Nanobody mutations against a Prevotella DUF3244 protein

A loop phenylalanine, contacted by all three CDRs and the framework of a nanobody, marks this site on the DUF3244 domain-containing protein of Prevotella sp. P3-122. Nothing here has been assayed; every structure and every effect on binding is a model's prediction.

Target sequence: MDIYLHFDRTFTELGGVVRTPPAPISVTQSDHVFTFAEYLAGETIEVVSDDTIVYTSIIGEDGTVVVPDDLTGDFTLVLYVGDKMYSAEVEL

Starting nanobody: QVQLQESGGGLVQAGGSLRLSCAASGTISVFNPMGWYRQAPGKQREWVAGIAYGGRTFYADFVKGRFTISRDNAKNTVFLQMNSLKPEDTAVYYCNRIPTASEGDLGPWGKGTQVTVSS

Numbering runs sequentially along each chain, with no antibody scheme. The phenylalanine is target F11, surrounded by binder P33, W47, A52, F58 and I98. CDR1 lies against a strand surface formed by target V48, I53, T76, V78 and M85, while CDR3 follows the target from F7 to G16.

Each mutant is built on and compared with the incumbent, the best design so far. Mutated residues are always the binder's, and the residues they contact are the target's.

1. A101D puts a carboxylate in CDR3, where the alanine rests against target F7 and shares a backbone hydrogen bond with D8. Swapping it in is predicted to leave the nanobody a weaker binder, and the starting design stays. The mutant cannot be placed reliably, but a negative charge plausibly suits neither the ring of F7 nor the acidic D8.

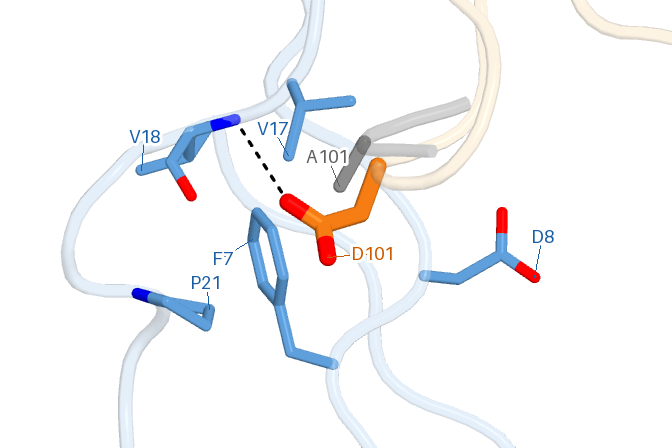
A101D near target F7 and D8, with the old side chain gray, the new one orange and target residues blue. Each close-up shows one of several predicted models, with close polar atoms joined by dashes; the discussion ignores those that don't recur across predictions.

2. F31R replaces a CDR1 residue that lies on target V48, T76, V78 and M85 and bonds to R9 through its backbone. With this mutation, predicted affinity holds about steady, and the incumbent stays. R31 now meets target D51, binder N32 hydrogen-bonds to that aspartate, and binder Y53 reaches V48, while binder S29 and V30 lose their contacts. The new polar interactions may offset the lost hydrophobic ones.

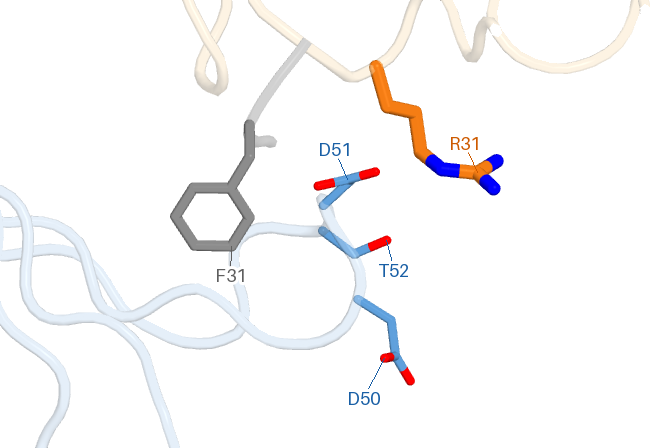
F31R near target D50, D51 and T52, with the old binder laid onto the new pose.

3. V30I+G54N+R56N+E103M alters all three CDRs. V30 contacts target V48 and I53, G54 grazes E46 and I53, R56 leans on Y80, and E103 pairs backbones with G16. If these mutations are made, binding is expected to be far poorer, so they are dropped. No dependable complex emerges, and no single mutation can be blamed.

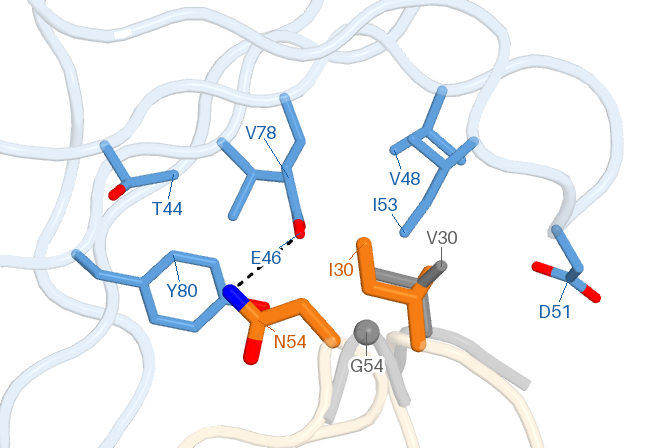
V30I and G54N near target E46, V48 and I53.

4. F58L removes a CDR2 ring that sits against target F11, T12 and D83. Swapping in leucine is predicted to leave a far weaker binder, and F58 stays. The mutant's placement is uncertain; a smaller, branched side chain probably cannot reproduce the broad, flat contact of a ring.

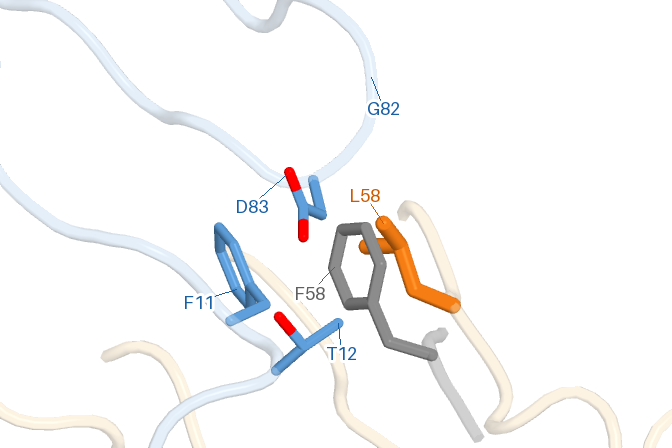
F58L beside target F11, T12 and D83.

5. S29R+F31W+I98G+A101V changes CDR1 and CDR3. S29 touches target D51, F31 covers the strand surface, I98 contacts R9 and F11, and A101 meets F7 and D8. With these mutations, computed affinity falls sharply, and the incumbent stands. There is no trustworthy complex to inspect. Stripping away the isoleucine beside F11 could be costly, but its effect is not isolated.

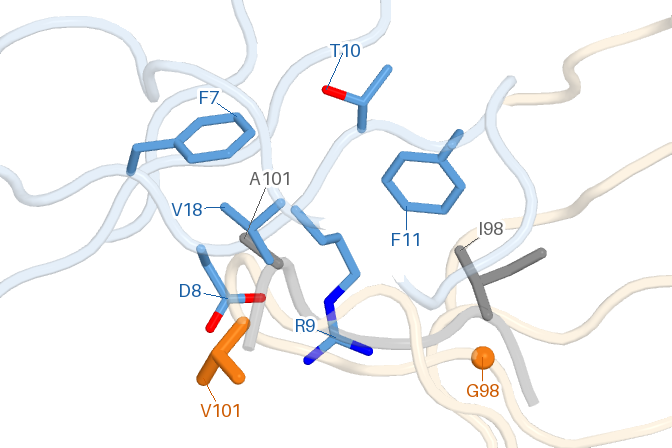
A101V and I98G near target F7, R9 and F11, with the mutant laid onto the earlier design's pose.

6. F58Y adds a hydroxyl to the ring that contacts target F11, T12 and D83. If it is made, binding is expected to be better, and this mutant becomes the incumbent. Y58 keeps those contacts and hydrogen-bonds to the backbone of target G82. The gain likely comes from adding a polar contact while preserving the aromatic fit.

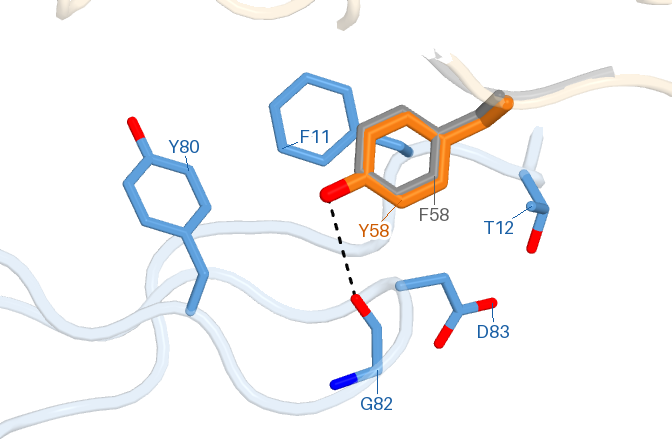
F58Y beside target F11, T12, G82 and D83.

7. A52L enlarges a CDR2 side chain tucked against target F11 and Y80. Swapping it in is predicted to give a much weaker binder, so alanine stays. L52 touches the same rings, but binder I98 loses its packing against target R9. The space probably fits little more than a methyl group, so that extra bulk disturbs the neighbouring interface.

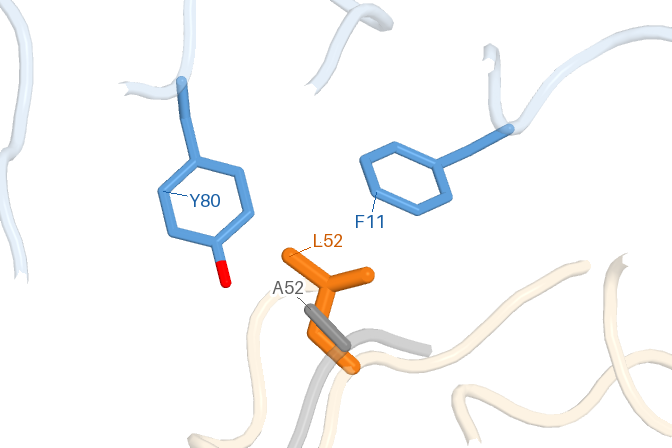
A52L with target F11 and Y80.

8. Y58A removes both the ring against target F11, T12 and D83 and the hydroxyl that reaches G82. With this mutation, predicted affinity drops steeply, and Y58 is kept. No reliable arrangement is found. Together with the leucine result, this suggests that the position needs an aromatic ring.

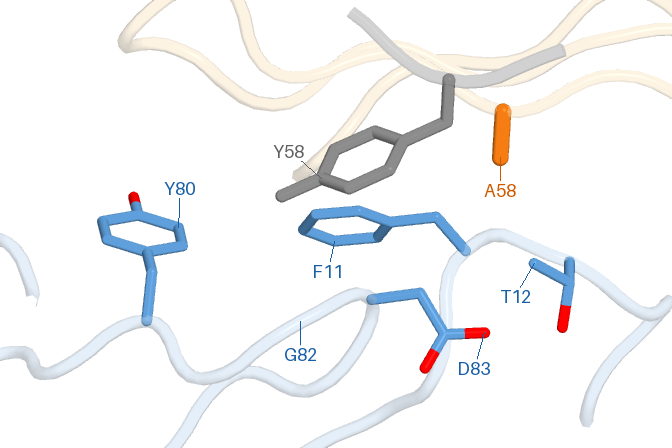
Y58A beside target F11, T12, G82 and D83.

9. V30Y puts a larger, polar ring where valine touches target V48 and I53. If it is made, binding is expected to be comparable, and V30 stays. Y30 keeps those contacts, adds D51 and V78, and hydrogen-bonds to E46, Y80 and, through its backbone, D51. However, binder S29 leaves target D51 and binder F31 leaves V78, so gains and losses may cancel.

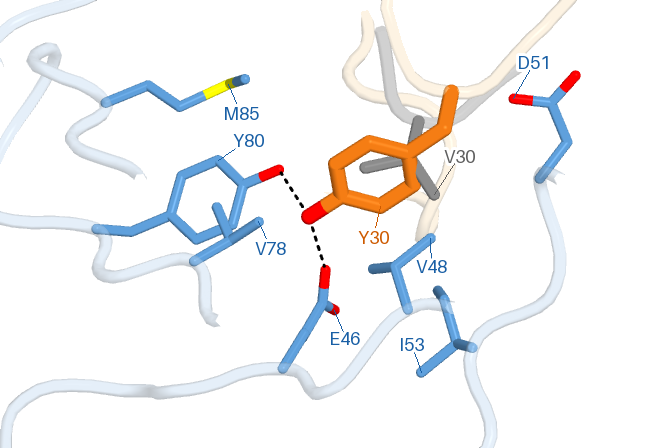
V30Y among target E46, V48, D51, I53 and Y80.

10. P33L+A52T+P99L+G104A replaces two prolines and two small residues. P33 contacts target R9 and F11, A52 meets F11 and Y80, P99 rests on G15, and G104 skims G15 and G16. Swapping in this set is predicted to leave a far weaker binder, and it is discarded. The binding geometry is unresolved; crowding around F11 and looser loops are both possible causes.

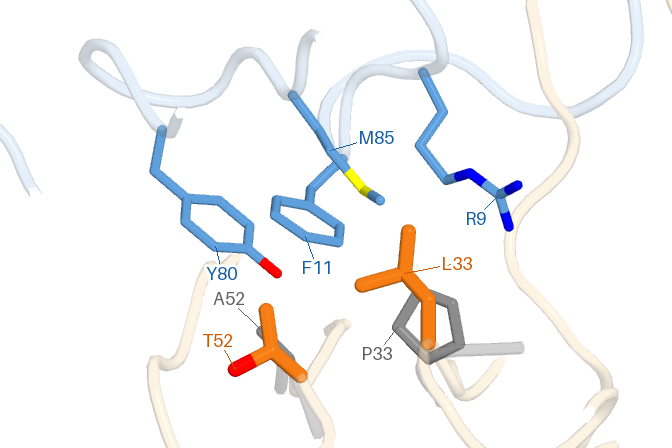
P33L and A52T near target R9, F11 and Y80.

11. V30I+Y58F+E103M+G104A removes the hydroxyl bonded to target G82. It also changes V30, against V48 and I53, and E103 and G104, beside G16. With these mutations, modelled affinity falls a long way, and the incumbent remains. The mutant has no convincing placement. Reverting Y58 presumably gives up its earlier gain, but the share of each mutation is unknown.

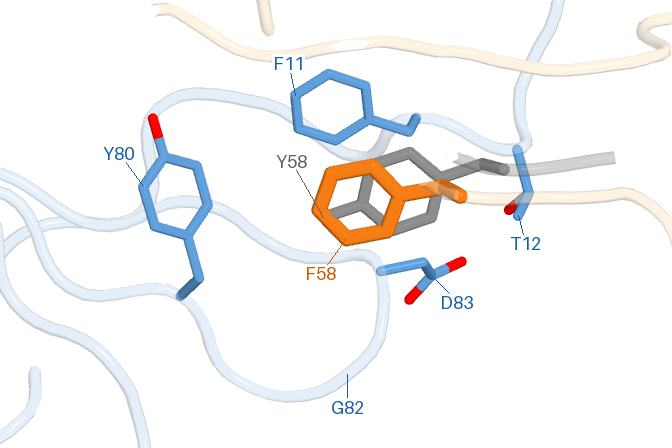
Y58F beside target F11, T12 and G82.

12. S29G deletes a CDR1 side chain that touches target D51. If it is made, binding is expected to be better, and G29 joins Y58 in the incumbent. The glycine makes little contact with D51, but binder V30 now settles against that aspartate and hydrogen-bonds to it through the backbone. Glycine's small size and flexibility probably let the loop fit more closely.

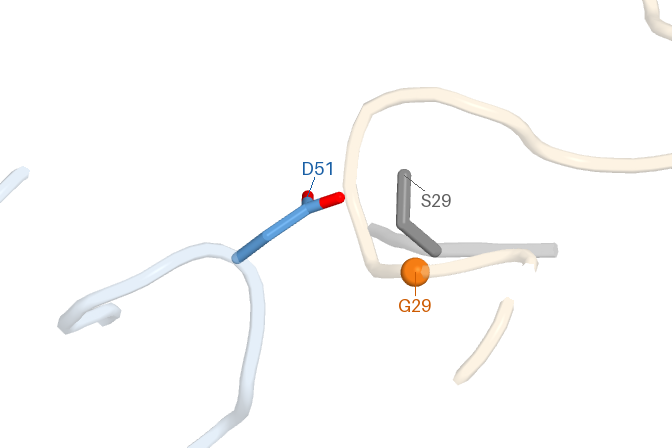
S29G beside target D51.

13. F31L+P33L+Y58R+E103Y spans the interface. F31 covers the strand surface and bonds to target R9 and D51, P33 and Y58 flank F11, and E103 pairs with G16. Swapping these in is predicted to give a much weaker binder, so none is kept. No credible complex results. Loss of the ring at binder position 58 fits the earlier pattern, though the other mutations may contribute.

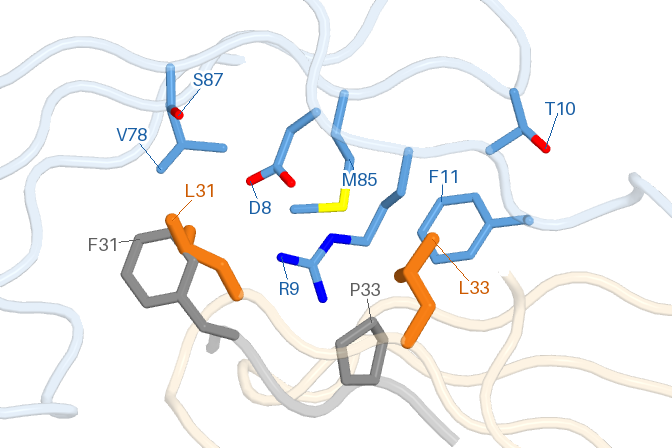
F31L and P33L near target R9, F11, V78 and M85.

14. V30Y+G54N+T100H+A101V enlarges four residues. V30 now contacts target V48, D51 and T52, and A101 meets F7, D8 and V18. G54 only brushes E46 and I53, as T100 does D8, R9 and G16. With these mutations, predicted affinity rises, and all four enter the incumbent. Y30 hydrogen-bonds to target E46 and Y80 and reaches V78 and M85, while N54 also bonds to E46. H100 rests on D8, and V101 contacts F7 and P21 while keeping the backbone bond to D8. Binder Y53 gains a bond to the backbone of target D51 but leaves T52, binder F31 loses its D51 bond, and binder A52 leaves Y80. Engaging E46 and filling space near F7 may both help, but no mutation can take sole credit.

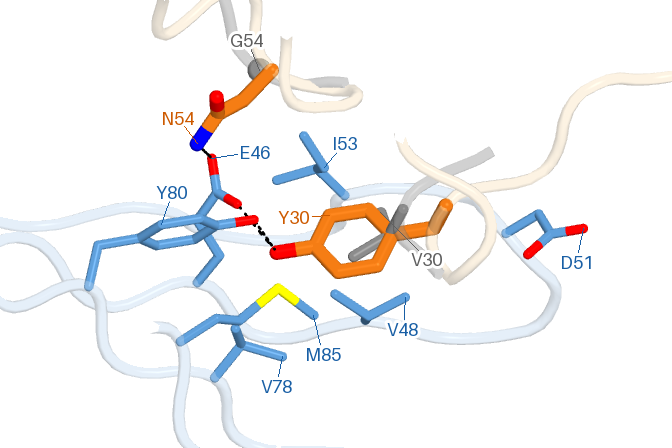
V30Y and G54N among target E46, D51, I53 and Y80.

15. Y30I replaces the tyrosine that spans the strand surface and bonds to target E46, Y80 and D51. If it is made, binding is expected to be far poorer, and Y30 stays. I30 touches V48, D51, T52 and I53 but loses those hydrogen bonds and the reach to V78 and M85. Binder Y53 loses its D51 bond, although binder R56 gains one to the backbone of G82. Since tyrosine only matches valine in mutant 9, its value probably depends on the mutations adopted since, or isoleucine may fit especially badly.

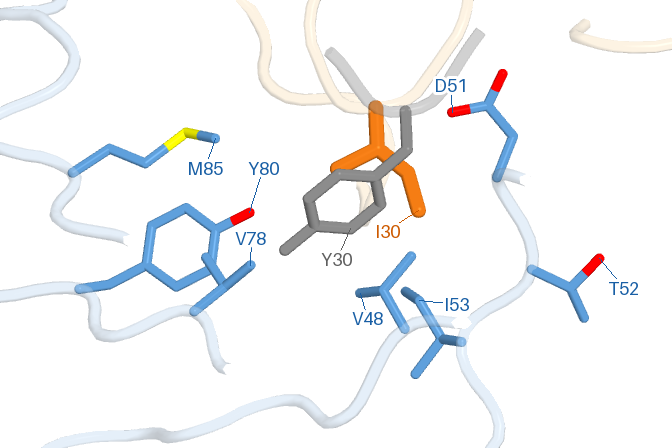
Y30I among target V48, D51, I53 and Y80.

16. P99V replaces the CDR3 proline that lies on target G15. Swapping in valine is predicted to leave a weaker binder, so proline is retained. V99 makes only glancing contact with D8 and R9, binder F31 loses target V78, and binder Y53 loses its D51 bond. Proline's rigid ring may hold CDR3 in a shape that helps seat the other loops.

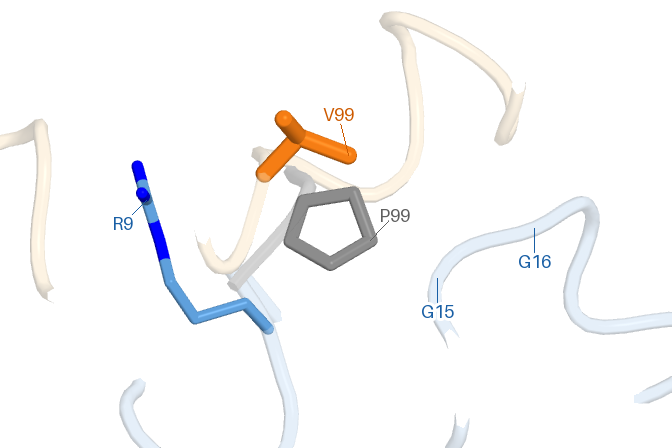
P99V near target R9, G15 and G16.

17. G29K+F31R+I51F+R56M alters CDR1 and CDR2. G29 and I51 lightly touch target D51 and F11 respectively, F31 lies on T76, V78 and M85, and R56 leans on Y80. With these mutations, computed affinity falls sharply, and the incumbent is unchanged. No complex is reliable enough to explain why, though losing the glycine at position 29 is one candidate.

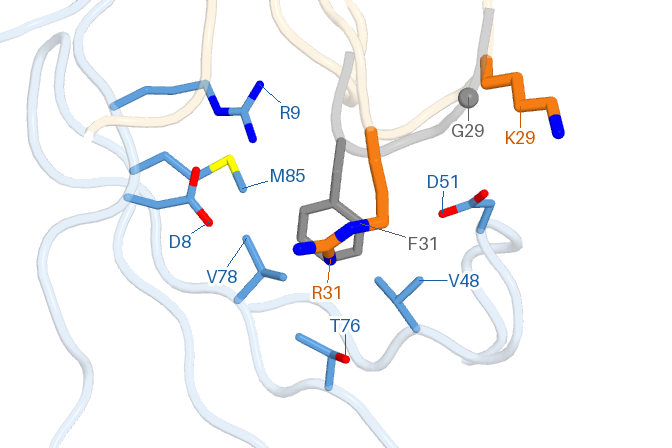
F31R and G29K near target D51, T76, V78 and M85.

The best design is mutant 14, which carries S29G+V30Y+G54N+F58Y+T100H+A101V. It is predicted to bind far better than the start, and its interface is modelled with confidence.

Final nanobody: QVQLQESGGGLVQAGGSLRLSCAASGTIGYFNPMGWYRQAPGKQREWVAGIAYNGRTYYADFVKGRFTISRDNAKNTVFLQMNSLKPEDTAVYYCNRIPHVSEGDLGPWGKGTQVTVSS

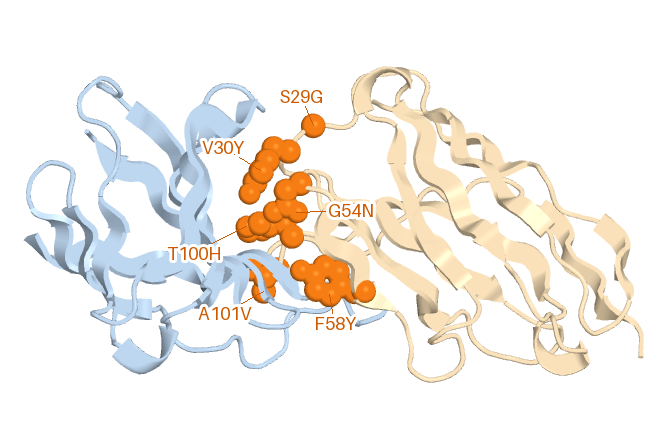
The final complex, with the target pale blue, the binder pale orange and side chains that differ from the start as orange spheres.

The predictions favor a close fit around target F11, supplied by binder P33, W47, I98, a small residue at 52 and an aromatic ring at 58. Tyrosine does best at 58, although its bond to target G82 is not evident in the final complex. On the strand surface, they favor binder Y30 in the company of a flexible G29 and a polar N54, combining hydrophobic contact with hydrogen bonds to target E46, D51 and Y80. Binder F31 covers the adjoining patch, though arginine does about as well in the starting design.

In CDR3, they favor proline at 99 and a compact nonpolar residue at 101, with backbone bonds to target D8 and R9. The changes to avoid are leucine's bulk at 52, a nonaromatic residue at 58, aspartate at 101, valine at 99, and isoleucine in place of Y30.